# Side-chain changes in a minibinder against ribosomal protein uS8

The target is uS8, a protein of the bacterial small ribosomal subunit: MATVDPIADMLTRIRNAIIARHESADIPYSNMKFAISKILKEEGYIKNYKTFIDEARKKFLKVYIHYDENNKSVITGLRRISKPGRRKYVGTVEIPRLRKRIGLIVISTSKGIMTDRSAIKNKVGGEPLLVVW

The starting design is an 88-residue minibinder: SIFLANMTRYDPDTGKPLKNSGGPEIIMDYEDMKANVKALKKNLRKEYKAKGDKIKIKEFEKDNTHYLDLYVNGAKYPSKVFEFKQID

Predicted structure:
């Protein structure tokens, strides 16, 4: 049974695309992955994203990797935080302590998926999904 | 355990690195390294099969580094070497 962590799968696909020097990563579509991609693009970690449907009529998210002028990936690390089977929830007071490194945390909140900085600004806690740096 | 992942491209006939052979480096923990290695082997087989190429992947560890060497169409040297080096 492939009851896997779909967000961890997304992160693995992005890491593999970077290691292999691919222009983009193809990721099976979900609304949550789309929202994560939007944040990564807005924060400059990915170059762009779009959706497409393959020949098998499956919907995908294409994430374009952001490489700098020296052909180095802007993303230097990706890590899953809250996982199925061991979910983690934090209040606004706890959010600053999650970020031990330069970068950002993507959090699922009652007001939507947003960055740690945005969650503090909106005075909401939630489930930290991933950290990127 | 923290790993630094990289890929280097080589001329399969001479064994010499290609121009701009080194690439982006990315950091991951052991759990993520295992997942990435598994996915990488699967993706390489799919990619090269689609091209009509035959590949061999030589997987080994040396000096705290996990290697995947990709040989294409019976080449003498690998065309790509993936390294997952423990750095902590």
């Amino acid at each position: 049974m492939a009851t896997v962590d779909p967000i961890a799968d997304m992160l693995t696909r992005i890491r593999n695309a970077i290691i292999a020097r691919h222009e983009s990563a193809d990721i099976p579509y979900s609304n949550m992955k789309f929202a994560i991609s939007k944040i990564l693009k807005e924060e400059g970690y990915i170059k762009n994203y779009k959706t497409f449907i393959d020949e098998a009529r499956k919907k995908f998210l294409k994430v374009y990797i952001h490489y700098d002028e020296n052909n180095k990936s802007v993303i230097t690390g990706l890590r899953r935080i809250s996982k199925p089977g061991r979910r983690k929830y934090v209040g606004t007071v706890e959010i600053p302590r999650l970020r031990k490194r330069i970068g950002l945390i993507v959090i699922s909140t009652s007001k939507g998926i947003m960055t740690d900085r945005s969650a503090i600004k909106n005075k909401v806690g939630g489930e930290p999904l991933l950290v990127v740096w | 355990s923290i790993f630094l992942a990289n890929m280097t491209r080589y001329d399969p006939d001479t064994g010499k690195p290609l121009k701009n052979s080194g690439g982006p480096e990315i950091i991951m923990d052991y759990e993520d390294m295992k997942a990435n290695v598994k996915a990488l082997k699967k993706n390489l087989r799919k990619e090269y099969k689609a091209k009509g190429d035959k590949i061999k992947i030589k997987e080994f560890e040396k000096d705290n580094t996990h290697y995947l060497d990709l040989y294409v169409n019976g080449a003498k040297y690998p065309s790509k070497v993936f390294e997952f080096k423990q750095i902590d």

The site centres on a target helix that presents polar Thr12, Arg15 and Asn16 alongside nonpolar Ile18, Ile19 and Ala20. Nearby lie loops carrying Arg21 and Tyr67, and a strand running from Thr76 to Arg79. The binder approaches the target helix with side chains from its own sheet and helix, lays a loop against target Arg21, and joins the backbone of its Ile27 to that of target Thr76 by hydrogen bonding.

The structures and binding effects described here come from a prediction model, so they are plausible estimates and have not been measured. Each step makes a change in the incumbent, the best design so far, and is judged against it.

## Step 1: Asp32→Asn

With Asp32→Asn in its helix, the binder is predicted to bind far worse. The aspartate packs against target Arg15 and forms a salt bridge with it. Asparagine, nearly identical in shape, keeps the packing but offers only a neutral hydrogen bond, which suggests that the negative charge matters here. The starting design remains the incumbent.

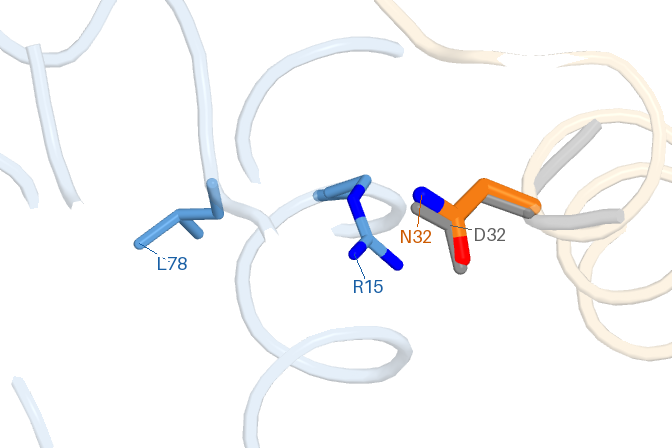
Asp32→Asn near target Arg15 and Leu78, with the old side chain in gray, the new one in orange and target residues in blue. Dashes in these pictures mark polar contacts in a single prediction; the text follows the consensus of the predictions, so the two can differ.

## Step 2: Asp32→Glu

Asp32→Glu ranks worse than the incumbent. Glutamate keeps the packing and salt bridge with target Arg15 and also reaches target Arg79, while binder Ile27 gains contact with target Trp133. These additions do not explain the decline. Possibly the longer, more flexible side chain holds the arginine in a less favorable geometry. Asp32 stays.

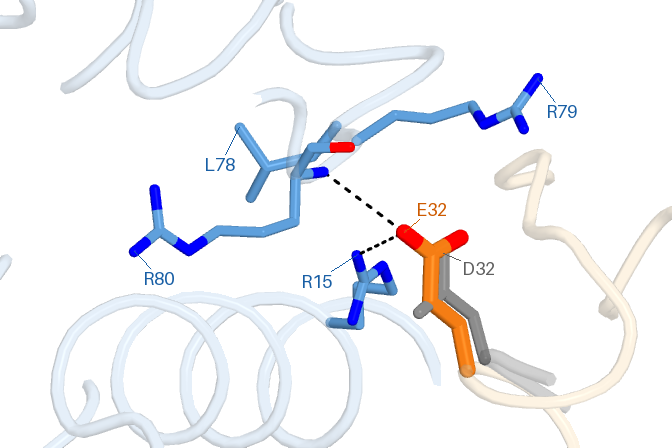
Asp32→Glu with target Arg15, Leu78, Arg79 and Arg80.

## Step 3: Arg9→Phe

The change Arg9→Phe, in the binder's first strand, is predicted to be strongly deleterious. Arg9 sits close to target Arg21, and phenylalanine would remove this meeting of positive charges, yet the variant cannot be placed on the target reliably. A rigid aromatic ring may be hard to accommodate here, though the cause is uncertain. The change is dropped.

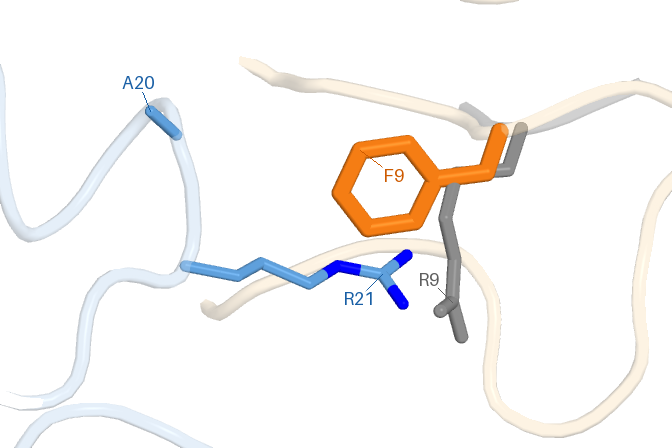
Arg9→Phe laid onto the earlier design's pose, beside target Ala20 and Arg21.

## Step 4: Ala5→Lys

Ala5→Lys, on the same strand, scores far below the incumbent. The methyl group of alanine rests against target Ile19, whereas with lysine the model finds no convincing arrangement of the complex. A long, charged side chain probably fits badly in a close nonpolar contact, where it would have to give up water without an obvious partner. Ala5 is retained.

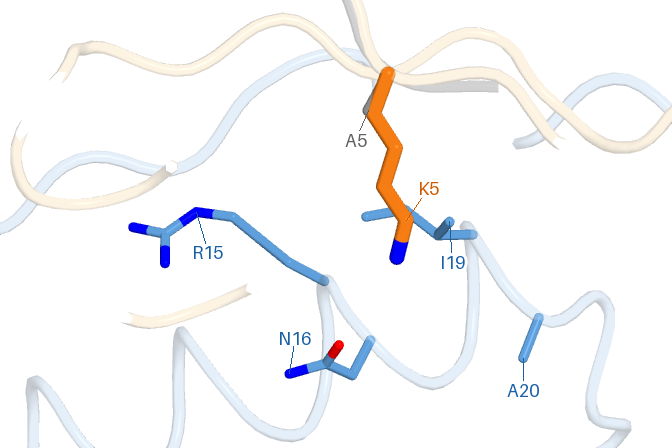
Ala5→Lys superimposed on the earlier pose, with target Arg15, Asn16, Ile19 and Ala20.

## Step 5: Ile26→Leu

In the binder's second strand, Ile26→Leu is predicted to be neutral. Both isomers pack against target Arg15, Ile19 and Thr76, with leucine exchanging contact with target Ile18 for Ile75. Elsewhere, binder Glu31 gains a salt bridge to target Lys83, and binder Asn36 a backbone hydrogen bond to target Asn16. The position seems to accept either branching pattern, but without a net gain Ile26 stays.

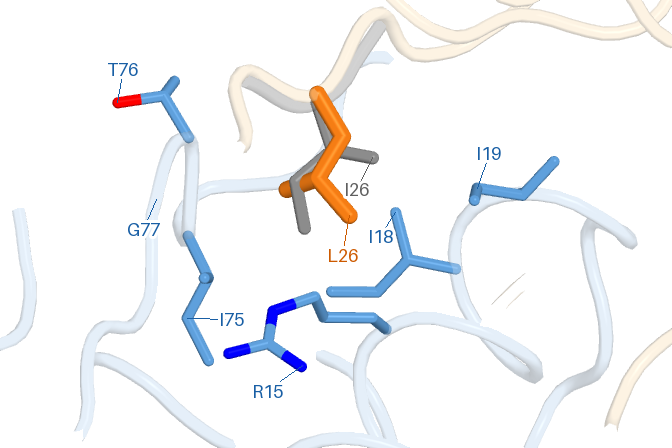
Ile26→Leu among target Arg15, Ile18, Ile19, Ile75, Thr76 and Gly77.

## Step 6: Asn43→Asp

With Asn43→Asp in the binder's helix, the modelled interaction gets stronger. Old and new side chains alike only graze target Asn16. The visible difference is at binder Asn36, which gains packing and a backbone hydrogen bond with that same target residue. The benefit may be indirect, through a better-seated helix or an added negative charge near an arginine-rich surface. This variant becomes the incumbent.

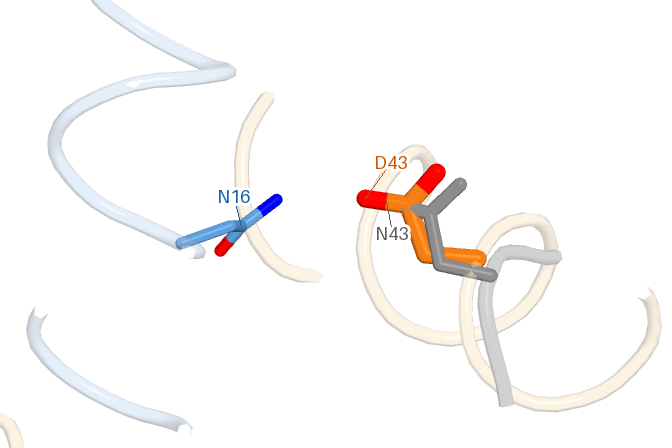
Asn43→Asp and target Asn16.

## Step 7: Asn36→Tyr

Asn36→Tyr ranks far worse. From the binder's helix, asparagine packs against target Thr12, Arg15 and Asn16 and hydrogen-bonds to the latter two. The tyrosine variant yields no trustworthy model of the complex. Its ring is probably too large for this polar niche, and its distant hydroxyl is unlikely to replace the compact amide. The incumbent keeps Asn36.

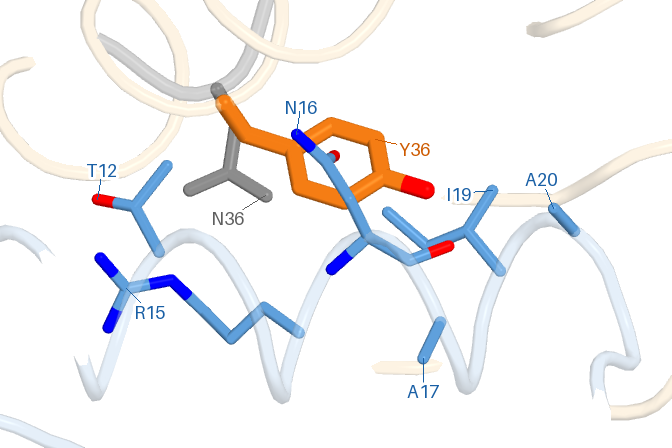
Asn36→Tyr placed on the earlier design's pose, with target Thr12, Arg15, Asn16, Ala17, Ile19 and Ala20.

## Step 8: Asn6→Tyr

The binder carrying Asn6→Tyr is predicted to bind better. This first-strand position has only marginal contact with target Ile19 before and after, so the contacts do not account for the gain. Tyrosine generally suits β-strands better than asparagine does, and it may steady the strand that presents binder Ala5 and Met7. The new incumbent carries both Tyr6 and Asp43.

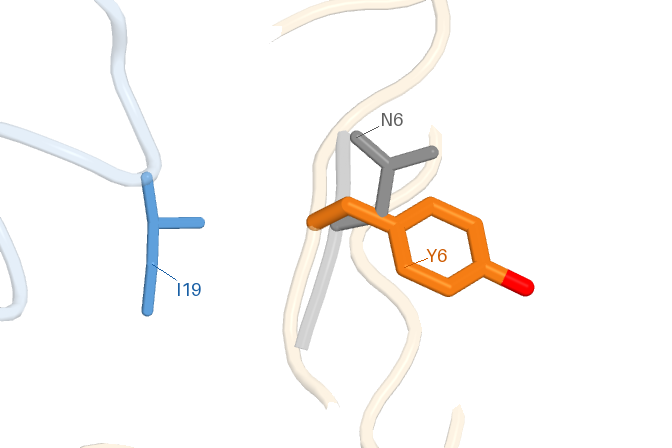
Asn6→Tyr and target Ile19.

## Step 9: Asp29→Phe

Asp29→Phe, in the second strand, scores far below the incumbent. The aspartate makes only glancing contact with target Arg79, yet its replacement leaves the binder's placement uncertain. So light a contact explains little. The loss of a negative charge near the arginine, the bulk of the ring or a disturbance of the binder's fold could each contribute. Asp29 is kept.

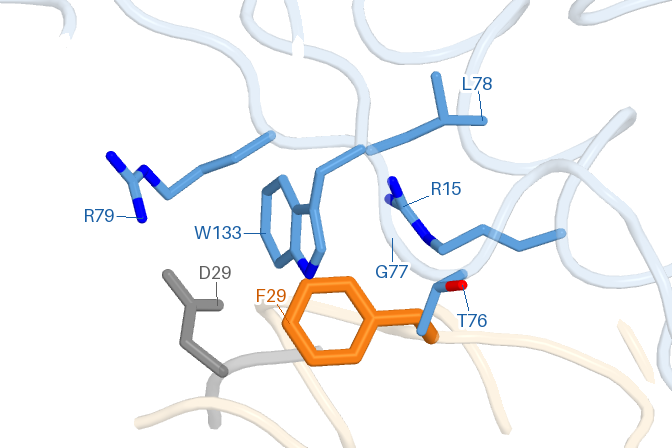
Asp29→Phe overlaid on the earlier pose, with target Arg15, Thr76, Gly77, Leu78, Arg79 and Trp133.

## Step 10: Pro24→Ala

The modelled interaction gets weaker with Pro24→Ala, in the loop before the second strand. Proline packs against target Ile18, Arg21 and Tyr67. Alanine keeps Ile18 and Tyr67 but loses Arg21, and its backbone forms a hydrogen bond with that of target Asn71. Binder Ile26 also picks up target Ile18. These gains apparently cannot make up for the proline ring, which both supplies packing surface and restrains the loop. Pro24 remains.

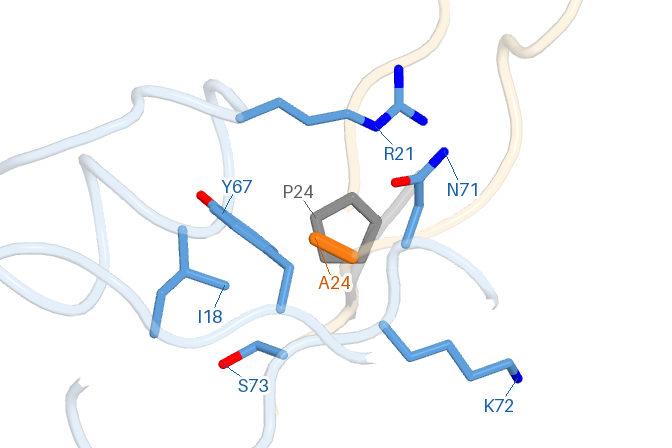
Pro24→Ala with target Ile18, Arg21, Tyr67, Asn71, Lys72 and Ser73.

## Step 11: Asn36→Ser

Asn36→Ser is predicted to be strongly deleterious. In the incumbent, Asn36 hydrogen-bonds to target Arg15, Asn16 and the backbone of Thr12, whereas the serine variant has no dependable docked structure. Serine is polar but probably too short to span these partners. Taken with the tyrosine result, this suggests a narrow size requirement, and the change is discarded.

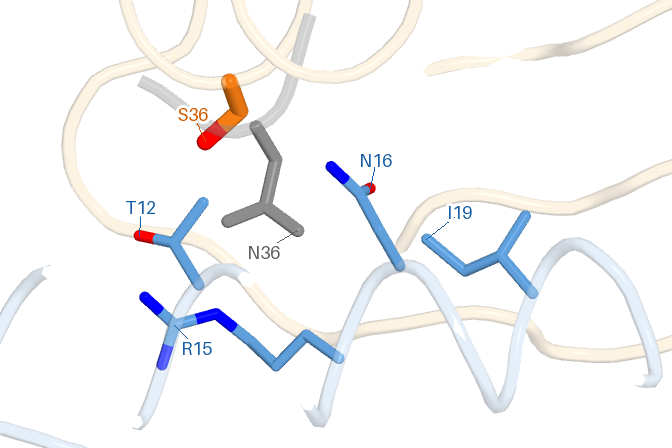
Asn36→Ser laid onto the earlier design's pose, near target Thr12, Arg15, Asn16 and Ile19.

## Step 12: Met7→Gln

Met7→Gln, in the first strand, is predicted to bind worse. Methionine packs across target Ile19, Ala20 and Arg21. Glutamine retains the backbone hydrogen bond to Arg21 and adds a bond to the backbone of Ile19, but the packing disappears. Binder Asn36 also loses some of its contact with target Thr12 and Asn16. A polar group of similar reach seems a poor substitute for nonpolar surface, so Met7 stays.

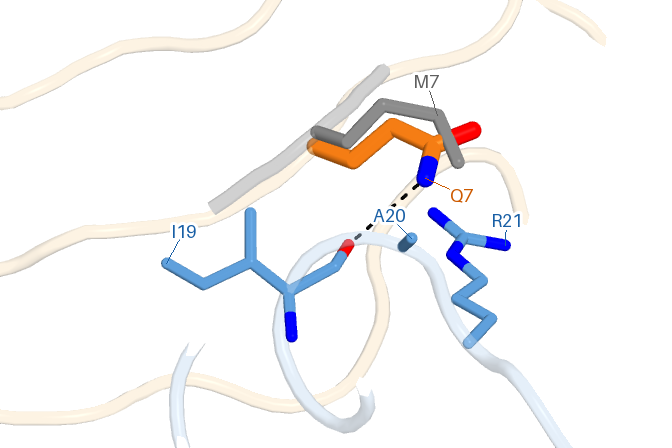
Met7→Gln against target Ile19, Ala20 and Arg21.

## Step 13: Asn36→Asp

Asn36→Asp ranks about level with the incumbent. Aspartate packs against target Thr12 and Asn16, hydrogen-bonds to Thr12, keeps the backbone bond to Asn16 and forms a salt bridge with target Arg15. Meanwhile, binder Met28 loses its packing on Arg15 and binder Glu31 pairs with target Lys83. Unlike serine or tyrosine, aspartate matches asparagine in shape, which likely explains why it is tolerated. The charge brings no net advantage, and Asn36 is retained.

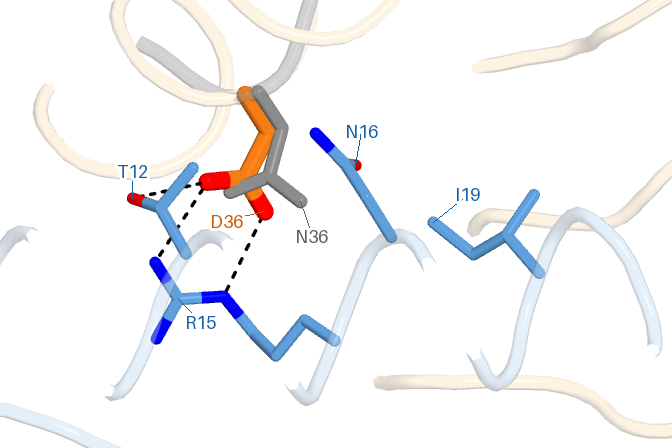
Asn36→Asp with target Thr12, Arg15, Asn16 and Ile19.

## Step 14: Arg9→Thr

Arg9→Thr leaves predicted binding essentially unchanged. In the incumbent, Arg9 packs against target Arg21 despite their like charges, while threonine scarcely reaches it. Lost packing and relieved repulsion may cancel. Since arginine is dispensable, the earlier result with phenylalanine more likely reflects the ring introduced than the side chain removed. The incumbent stands.

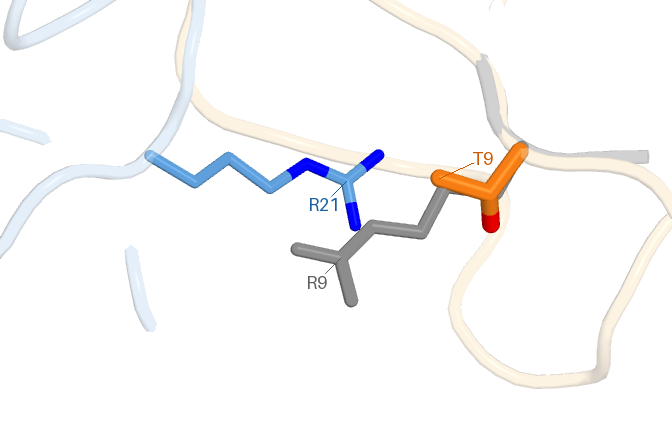
Arg9→Thr beside target Arg21.

## Step 15: Phe84→Leu

In the binder's fifth strand, Phe84→Leu is predicted to be deleterious. The phenyl ring packs against target Ile19, but leucine makes no lasting contact with the target, and binder Asn36 loses its packing on target Asn16. Nonpolar character alone appears insufficient when the side chain cannot reach across the interface. Phe84 is kept.

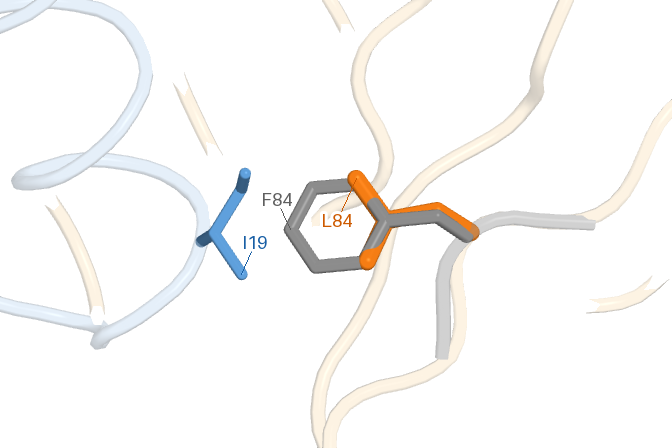
Phe84→Leu and target Ile19.

## Step 16: Leu40→Met

Leu40→Met, in the binder's helix, scores about the same as the incumbent. Leucine packs against target Asn16, and methionine keeps that contact while extending to target Ile19. The extra contact may be offset by the cost of ordering a more flexible side chain. Leu40 remains.

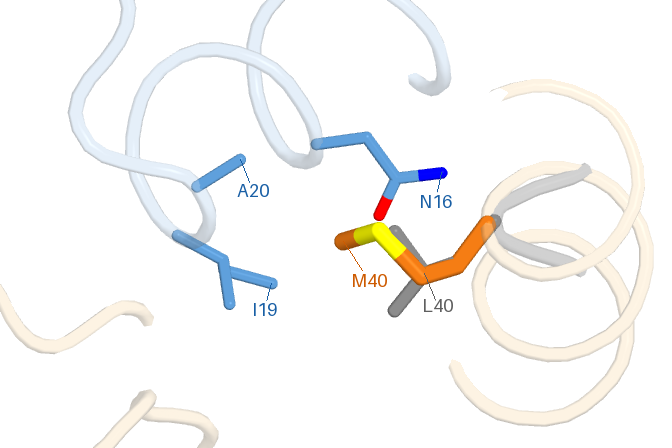
Leu40→Met with target Asn16, Ile19 and Ala20.

## Step 17: Leu40→Asn

With Leu40→Asn, the modelled interaction gets much weaker. Asparagine only brushes target Asn16, where leucine packed against it. One helical turn away, binder Asn36 loses its packing on target Thr12 and Asn16 and its backbone hydrogen bond to Asn16. Since methionine is tolerated, a sizeable nonpolar side chain here probably helps seat the neighboring polar contacts. The change is rejected.

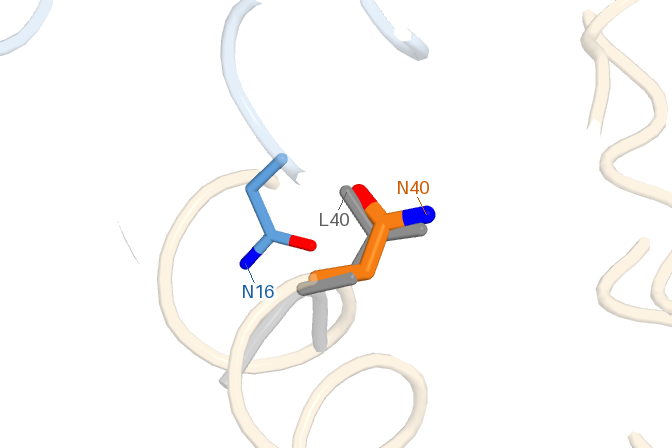
Leu40→Asn beside target Asn16.

## Step 18: Met7→Ala

Met7→Ala is predicted to bind far worse. Methionine's packing across target Ile19, Ala20 and Arg21 and its backbone hydrogen bond to Arg21 give way to a faint contact with Ile19. A new salt bridge from binder Glu31 to target Lys83 does not compensate. Alanine is nonpolar but short, and glutamine is long but polar, so the position appears to need both reach and nonpolar character. Met7 is retained.

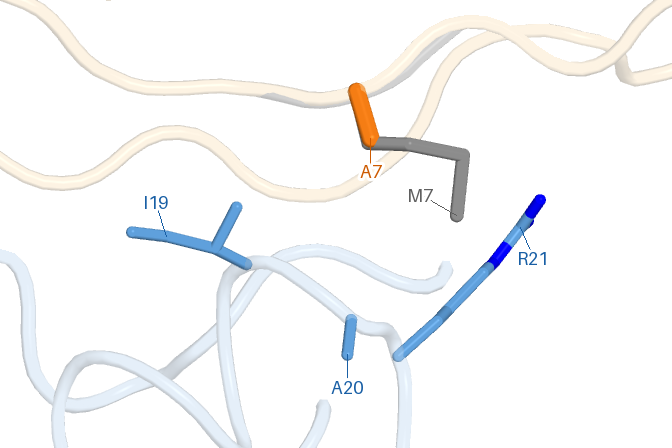
Met7→Ala with target Ile19, Ala20 and Arg21.

## The final design

The best design overall is the incumbent from step 8, carrying Asn6→Tyr and Asn43→Asp: SIFLAYMTRYDPDTGKPLKNSGGPEIIMDYEDMKANVKALKKDLRKEYKAKGDKIKIKEFEKDNTHYLDLYVNGAKYPSKVFEFKQID

It ranks far better than the starting design, and its interface is predicted with confidence. Both retained changes lie at positions that make little contact with the target.

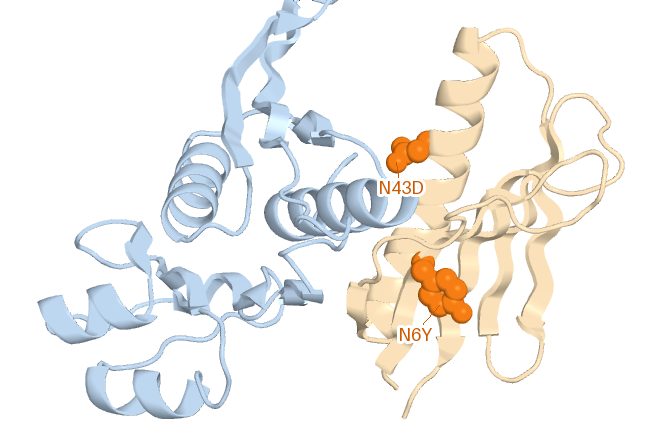
The whole final complex, with the target in pale blue, the binder in pale orange and the side chains that differ from the start as orange spheres.

## What the predictions favor against uS8

Around target Ile19 and Ala20, the predictions favor closely fitted nonpolar side chains on the binder: small Ala5, long Met7, aromatic Phe84, and isoleucine or leucine at 26. Binder Phe82 also packs here, though it was not varied. At target Ile18, Arg21 and Tyr67, proline is preferred to alanine at binder position 24. The backbone hydrogen bonds from binder Ser21 and Gly22 to target Arg21, and from binder Ile27 to target Thr76, are present in both the starting and final designs.

The polar patch of target Thr12, Arg15 and Asn16 calls for precise length. The predictions favor aspartate at binder position 32 and asparagine or aspartate at 36, supported by leucine or methionine at 40. At the binder's margins they favor Tyr6, Asp43 and keeping Asp29, for reasons that remain uncertain, and they accept arginine or threonine at 9.

The changes to avoid in the binder are lysine at 5, the aromatic replacements tried at 9, 29 and 36, shortening at 7, 36 or 84, polar amides at 7 or 40, and neutralizing or lengthening Asp32. An added salt bridge or hydrogen bond does not by itself improve predicted binding, which seems to depend more on preserving the fit against the target helix.